A nanobody against a willow B3 domain

The target is a TF-B3 domain-containing protein from Salix, the willows, and the chain studied here may be a single domain of it. The site lies mostly toward its C-terminus, where strands and loops present hydrophobic side chains, charged groups and stretches of backbone. The binder is a nanobody of 119 residues.

Target sequence: MEVFNKELKPTDIHHRFSVPSRSLQYIDFAGEFSVDLRVQDSSGELRLIRCRKRHGDYAKPELSKGWRKYVADYELRVGDRVVLLAEEDRRLGSQYRIEAMRTINLFGHEVWGGLPRAN

Starting nanobody: QVQLVESGGGLVQAGGSLRLSCAASGSISLALLHGWYRQAPGKQRELVAAITSQGITLYADSVKGRFTISRDNAKNTVYLQMNSLKPGDTAVYYCNLLRPSSYYDRDYWGQGTQVTVSS

Residues are numbered sequentially along each chain, without an antibody numbering scheme. All structures and changes in binding are computed, and none has been checked by experiment. Each mutant is made from the best design so far, called the reference, and compared with it.

The mutation S53N, in CDR2, is predicted to render the binder neither more nor less potent. Ser53 makes a hydrogen bond to the backbone of target Gly114, and asparagine makes one too. The larger amide apparently fits but adds nothing, and the starting design remains the reference.

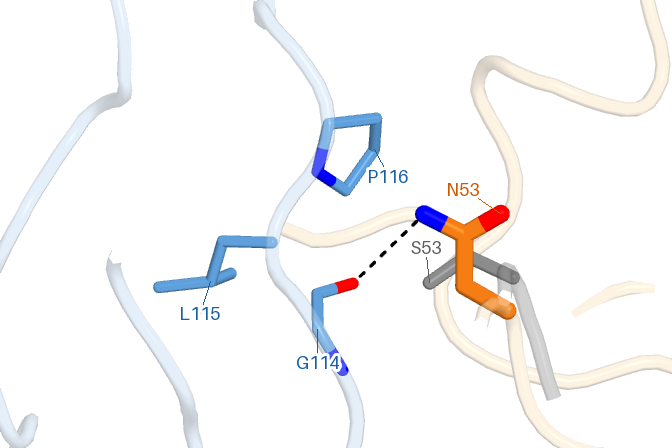
S53N beside target Gly114, Leu115 and Pro116, with the old side chain in gray, the new one in orange and target residues in blue. Here and below, any dashes link polar atoms that lie close in one sampled model; some don't hold up in repeat predictions, and the text doesn't count them.

Carrying L32F, the binder is expected to attach less firmly. Leu32 of CDR1 nestles among target Arg102, Ile104, Gly113 and Leu115, whereas the mutant cannot be placed reliably on the target. Phenylalanine is also hydrophobic, so the likely difficulty is fitting a broad, rigid ring into a space that suits leucine. Leu32 stays.

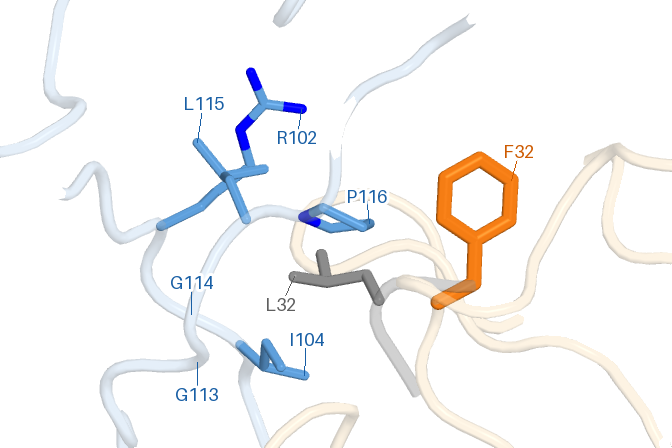
L32F, laid onto the earlier design's pose, near target Arg102, Ile104, Gly113 and Leu115.

One would expect the D105N mutant to bind more weakly than the reference. Asp105 of CDR3 forms salt bridges with target Arg77 and Arg102, and with asparagine the binding geometry becomes uncertain. Since the amide preserves the shape but removes the charge, the charge appears to matter, and aspartate is retained.

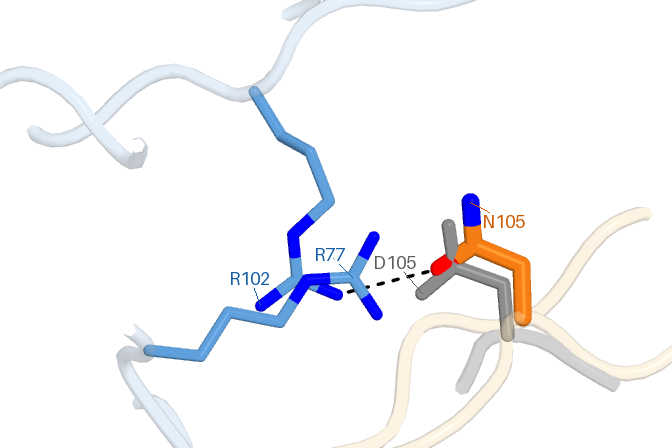
D105N with target Arg77 and Arg102.

Predicted binding by the L30R mutant surpasses that of the reference. Leu30 of CDR1 only grazes target Pro116 and Arg117. Arginine hydrogen-bonds to the backbone of target Ala118 and rests against Asn119, although binder Leu32 loses touch with target Arg102. A long, polar side chain may suit this chain end, though the new bond need not be the cause of the gain. This mutant becomes the reference.

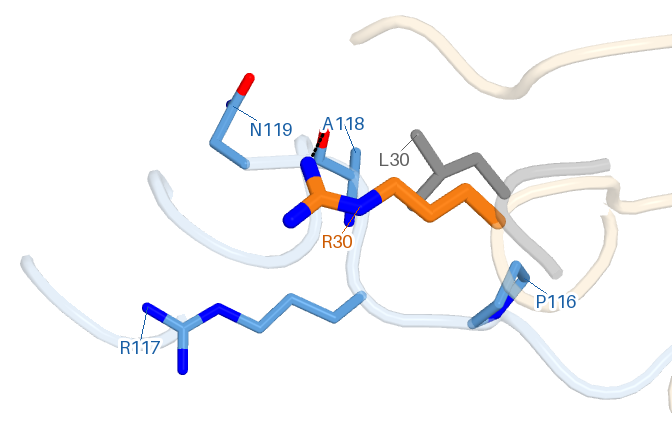
L30R beside target Pro116, Arg117, Ala118 and Asn119.

L32D renders the binder far less potent in the prediction, and is discarded. In the reference, Leu32 lies against target Ile104 and Leu115; with aspartate, no dependable complex emerges. A carboxylate would give up its water here with little in return. Together with the phenylalanine result, this suggests that the position needs both nonpolar character and the right shape.

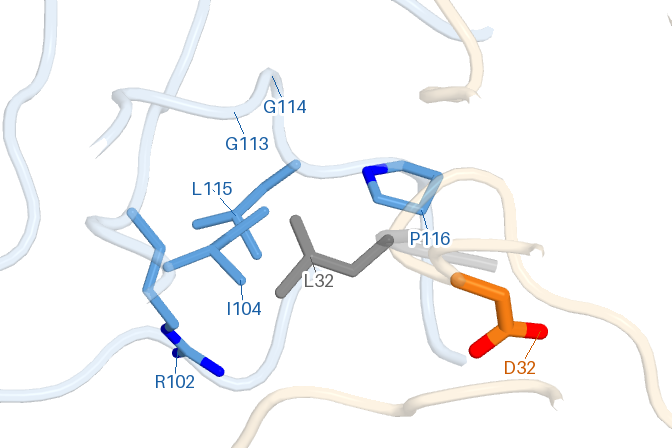
L32D, laid onto the earlier design's pose, near target Arg102, Ile104 and Leu115.

With S101D, the binder is predicted to attach much less firmly. The backbone of Ser101, in CDR3, hydrogen-bonds to target Arg77 and Arg102, while the mutant has no well-defined placement. An acid might seem a good partner for those arginines, but target Glu75 is also close and could repel it. Serine is kept.

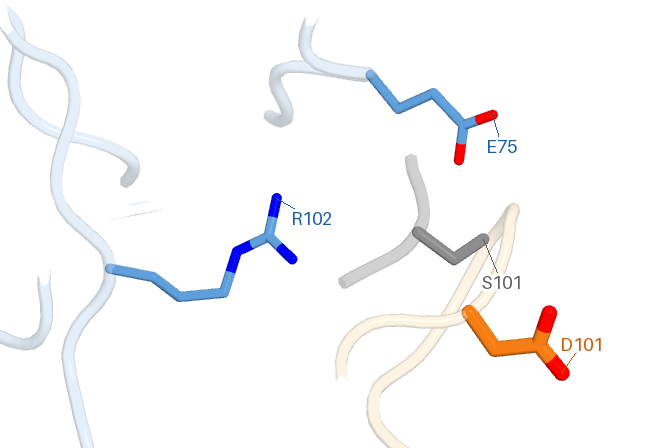
S101D with target Glu75 and Arg102.

One would expect R99F to weaken binding greatly. Neither arginine nor phenylalanine at this CDR3 position holds a steady contact with the target in this comparison, so the contacts do not explain the loss. Arg99 may support the conformation of the loop, and it stays.

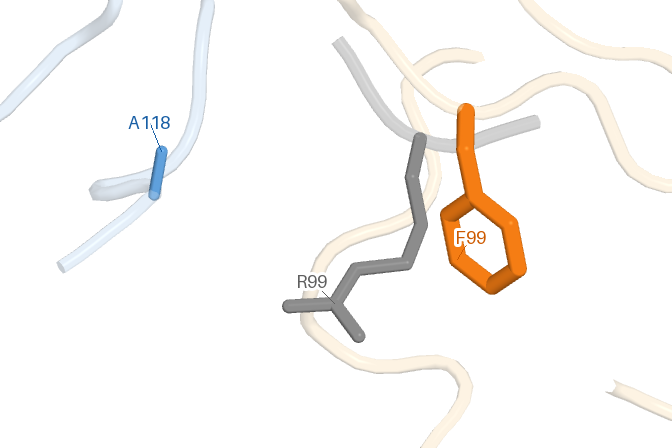
R99F near target Ala118.

Computed binding by the Q54N mutant exceeds that of the reference. Gln54 of CDR2 simply leans on target Gly114. Asparagine, shorter by one methylene, lies against both Gly113 and Gly114 and hydrogen-bonds to the backbone of the latter, while binder Leu58 gains contact with target Val111. Glycines leave a strand's backbone accessible, and the shorter amide seems better placed to use it. The reference now carries L30R/Q54N.

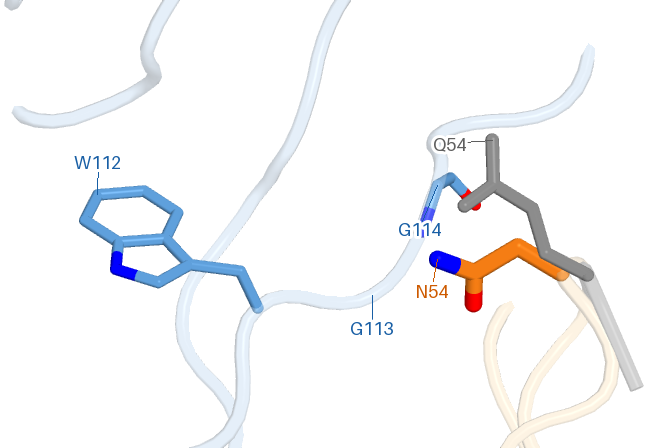
Q54N beside target Trp112, Gly113 and Gly114.

S102R leaves the predicted potency about where it was. Ser102 of the binder's CDR3 touches target Glu75 and hydrogen-bonds to it through its own backbone, and arginine does the same without forming a salt bridge. A main-chain bond can survive a change of side chain, which probably explains the tolerance. The reference is unchanged.

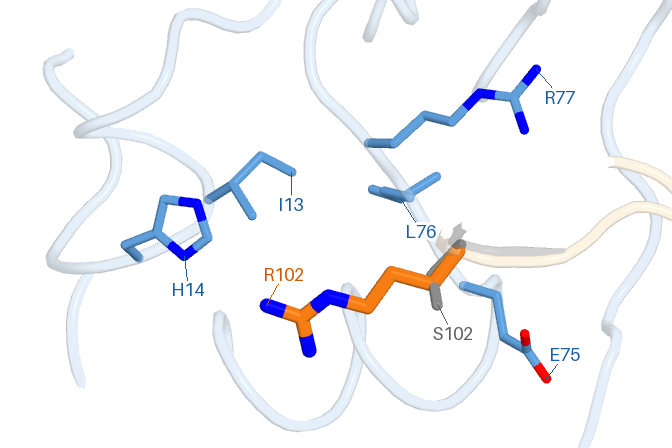
S102R with target Ile13, His14, Glu75, Leu76 and Arg77.

Carrying R30Y, the binder is expected to attach with about equal firmness. The hydrogen bond from Arg30 to the backbone of target Ala118 gives way to contact between the tyrosine and target Arg117. One interaction may compensate for the other, or neither may count for much. Arginine remains.

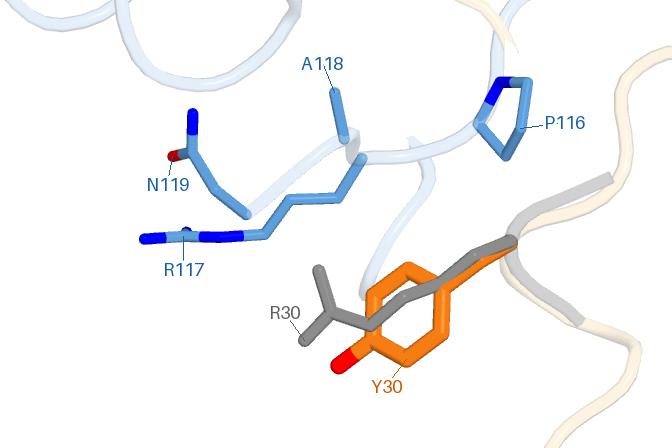
R30Y beside target Pro116, Arg117, Ala118 and Asn119.

The R30M mutant is likewise predicted to bind about as tightly as the reference, and is not adopted. Methionine gives up the bond to target Ala118 and only brushes Pro116 and Arg117, and binder Ser101 loses a hydrogen bond to target Glu75. The bond to Ala118 thus looks dispensable. Because the original leucine made the same faint contacts as methionine, the contacts do not account for arginine's earlier advantage.

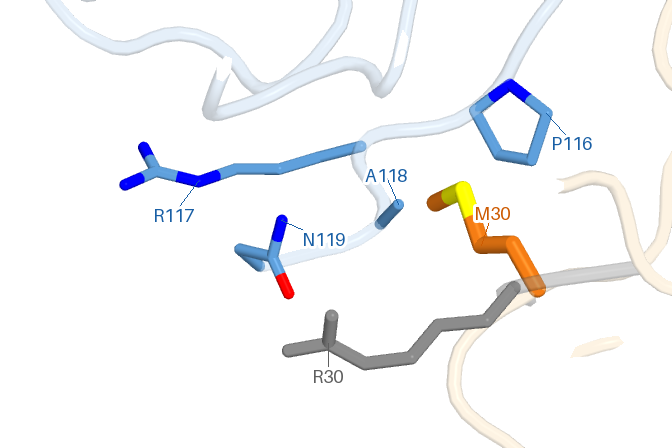
R30M beside target Pro116, Arg117, Ala118 and Asn119.

Modelled binding by the Y104S mutant resembles that of the reference. Tyr104 of the binder's CDR3 makes only glancing contact with target Arg77, as does serine. The ring evidently contributes little despite lying within the binding loop, but removing it brings no gain, so it stays.

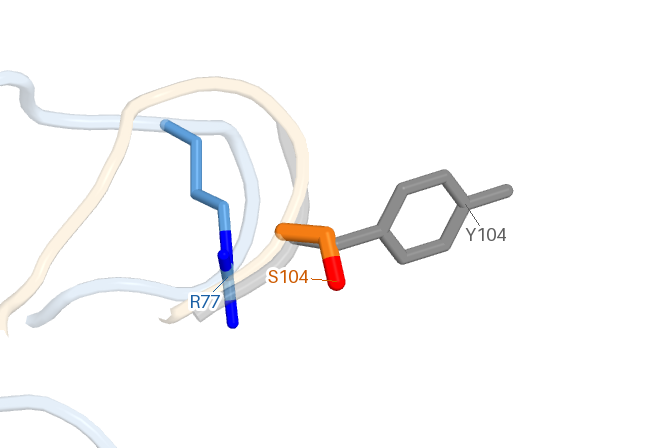
Y104S near target Arg77.

S101E is predicted to render the binder less potent, and is set aside. In the reference, Ser101 hydrogen-bonds to target Glu75 and, through its backbone, to Arg77 and Arg102. Glutamate keeps only the bond to Arg77. The disturbance spreads, as binder Leu32 parts from target Ile104 and Gly113, and binder Pro100 from target Leu115. Both acids are therefore unfavorable here, plausibly because they bring extra bulk and like charge next to Glu75.

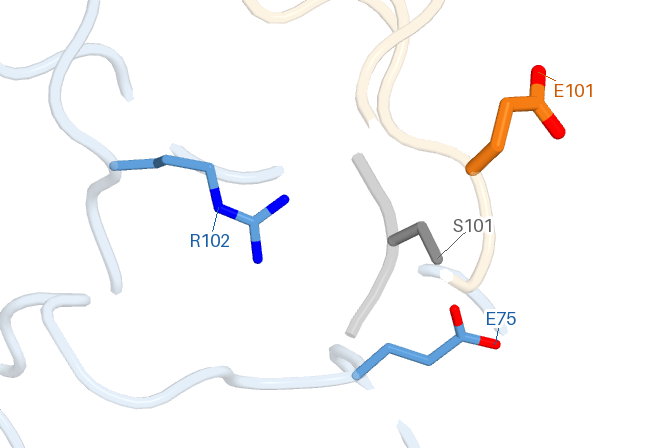
S101E with target Glu75 and Arg102.

With D105S, the binder is expected to attach far less firmly. The salt bridges to target Arg77 and Arg102 vanish, and serine finds no lasting contact in their place. Binder Ser101 and Tyr103 also lose their backbone hydrogen bonds to Arg77, which suggests that the aspartate holds this arginine in position for the rest of the loop. Asp105 is kept.

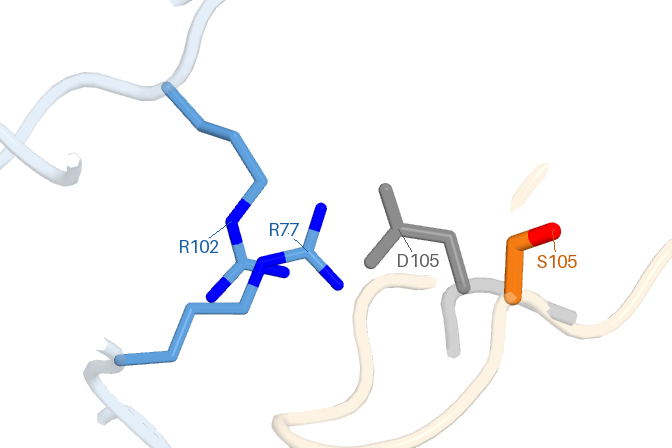
D105S with target Arg77 and Arg102.

One would expect the A50L mutant to bind much more weakly than the reference. Ala50 of CDR2 touches target Leu106, and so does leucine, but binder Leu58 loses its contact with target Val111. The likely reading is that a methyl group already fills the space and a larger side chain displaces its neighbors. Alanine stays.

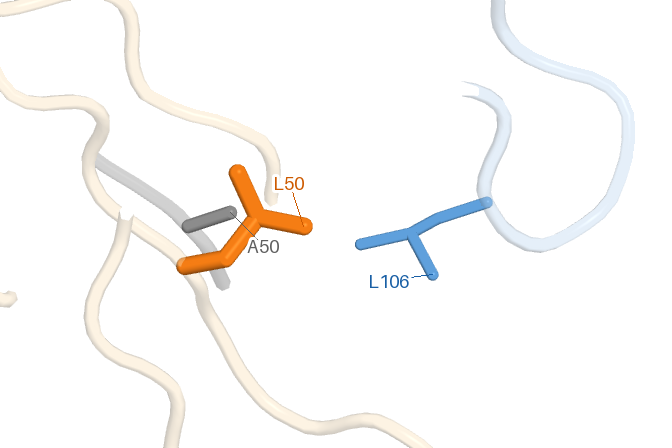
A50L against target Leu106.

Predicted binding by the Y103P mutant trails that of the reference. The backbone hydrogen bond from this CDR3 position to target Arg77 survives. However, binder Ser101 loses its backbone bond to target Arg102, and binder Ser102 no longer rests against target Glu75. Proline restricts the main chain and may bend the loop away from these partners, so tyrosine is retained.

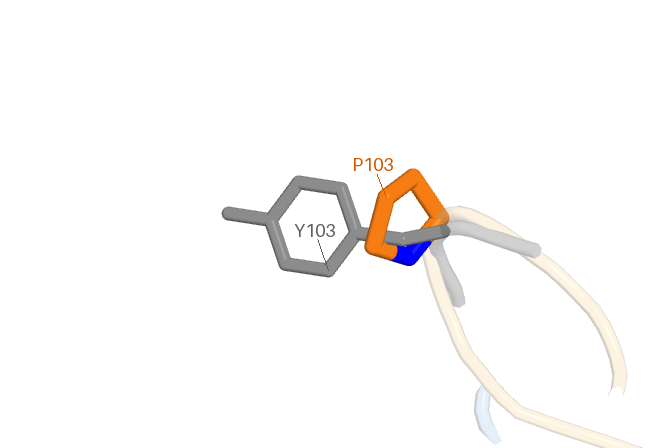
Y103P, with no target residue close enough to be drawn.

D105P renders the binder far less potent by prediction, and is not kept. Proline cannot replace the salt bridges to target Arg77 and Arg102, and the mutant has no trustworthy docked arrangement. Backbone strain may contribute, but the feature common to all three substitutions at this position is loss of the carboxylate.

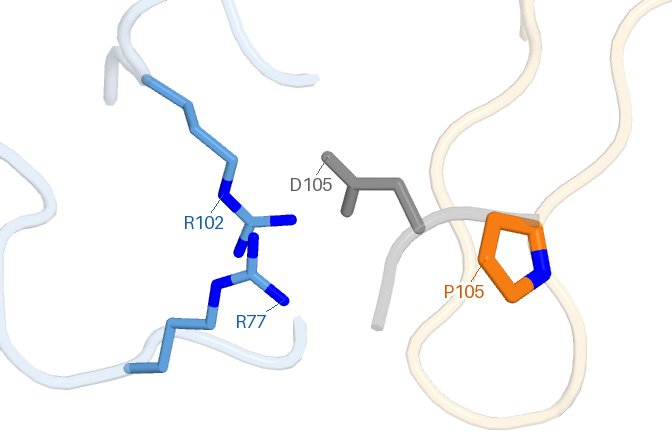
D105P with target Arg77 and Arg102.

Carrying S53A, the binder is predicted to attach about as firmly as before. Alanine gives up the hydrogen bond to the backbone of target Gly114 and only skims Gly114 and Pro116. Binder Leu32 and Asn54 also lose contact with target Gly113, and binder Leu58 with target Val111. These losses would suggest a penalty, yet none is evident, so the serine's bond seems to be worth little. The reference is unchanged.

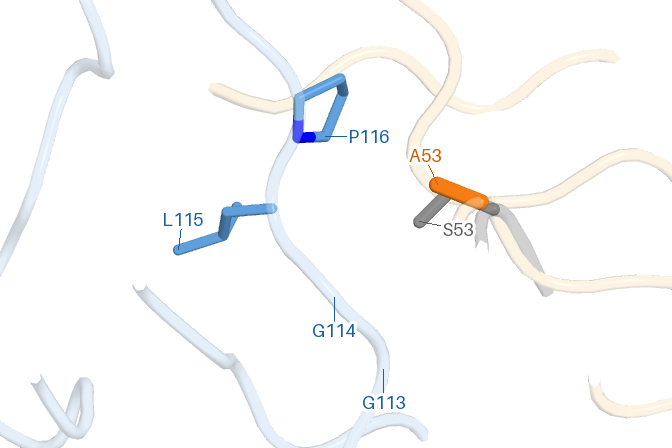
S53A beside target Gly113, Gly114, Leu115 and Pro116.

One would expect the L58M mutant to bind more tightly than the reference. Leu58 of CDR2 lies against target Leu106, Phe107 and Val111. Methionine keeps the first two and reaches His109 in place of Val111. Its unbranched, flexible chain may follow this largely hydrophobic surface more closely. The mutation is carried forward.

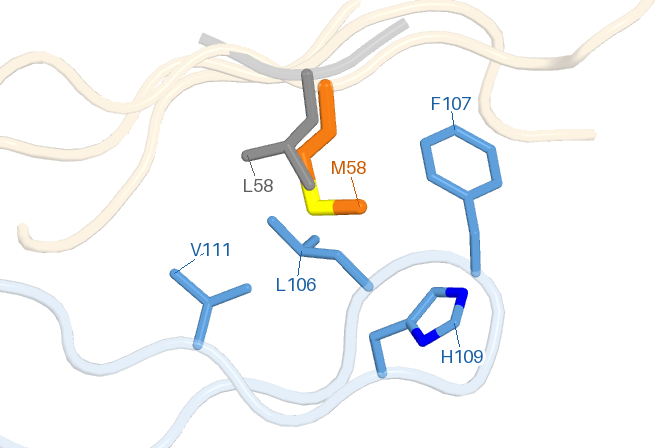
L58M against target Leu106, Phe107, His109 and Val111.

The best design overall is L30R/Q54N/L58M, which is predicted to bind far better than the starting nanobody and has a confidently modelled interface. In this complex, Asn54 hydrogen-bonds to the backbone of both target Trp112 and Gly114. Binder Arg99 bonds to the backbone of target Ala118, a contact that was not steady when that position was mutated.

Final nanobody: QVQLVESGGGLVQAGGSLRLSCAASGSISRALLHGWYRQAPGKQRELVAAITSNGITMYADSVKGRFTISRDNAKNTVYLQMNSLKPGDTAVYYCNLLRPSSYYDRDYWGQGTQVTVSS

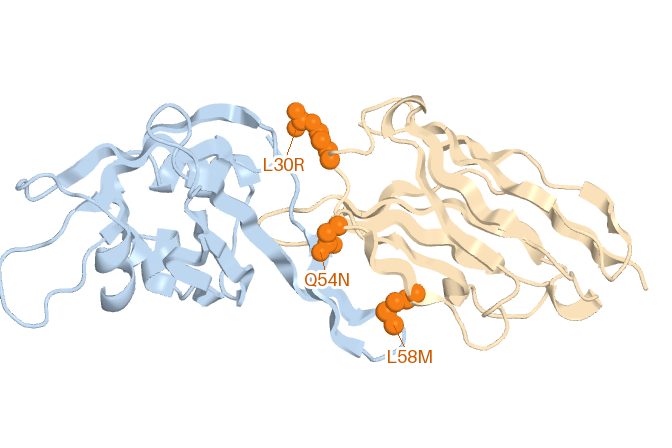
The whole final complex, with the target in pale blue, the binder in pale orange and the side chains that differ from the start as orange spheres.

The predictions favor a binder that meets the target's charged patch with a precisely arranged CDR3. Asp105 pairs with target Arg77 and Arg102, while the backbone of binder residues 101 to 103 bonds to those arginines and to Glu75. Binder position 101 does best with a small, neutral serine, and Arg99 is worth preserving even though its role is unclear.

Over the hydrophobic surface, the predictions favor fit more than bulk: leucine at binder position 32 against target Ile104 and Leu115, alanine at 50 against Leu106, and methionine at 58 against Leu106, Phe107 and His109. The accessible backbone around target Gly114 suits a short amide at binder position 54. Arginine, tyrosine and methionine serve about equally at 30, and positions 53, 102 and 104 tolerate the substitutions tried. The changes to avoid are loss of the charge at 105, an acid at 32 or 101, phenylalanine at 32 or 99, added bulk at 50 and proline at 103.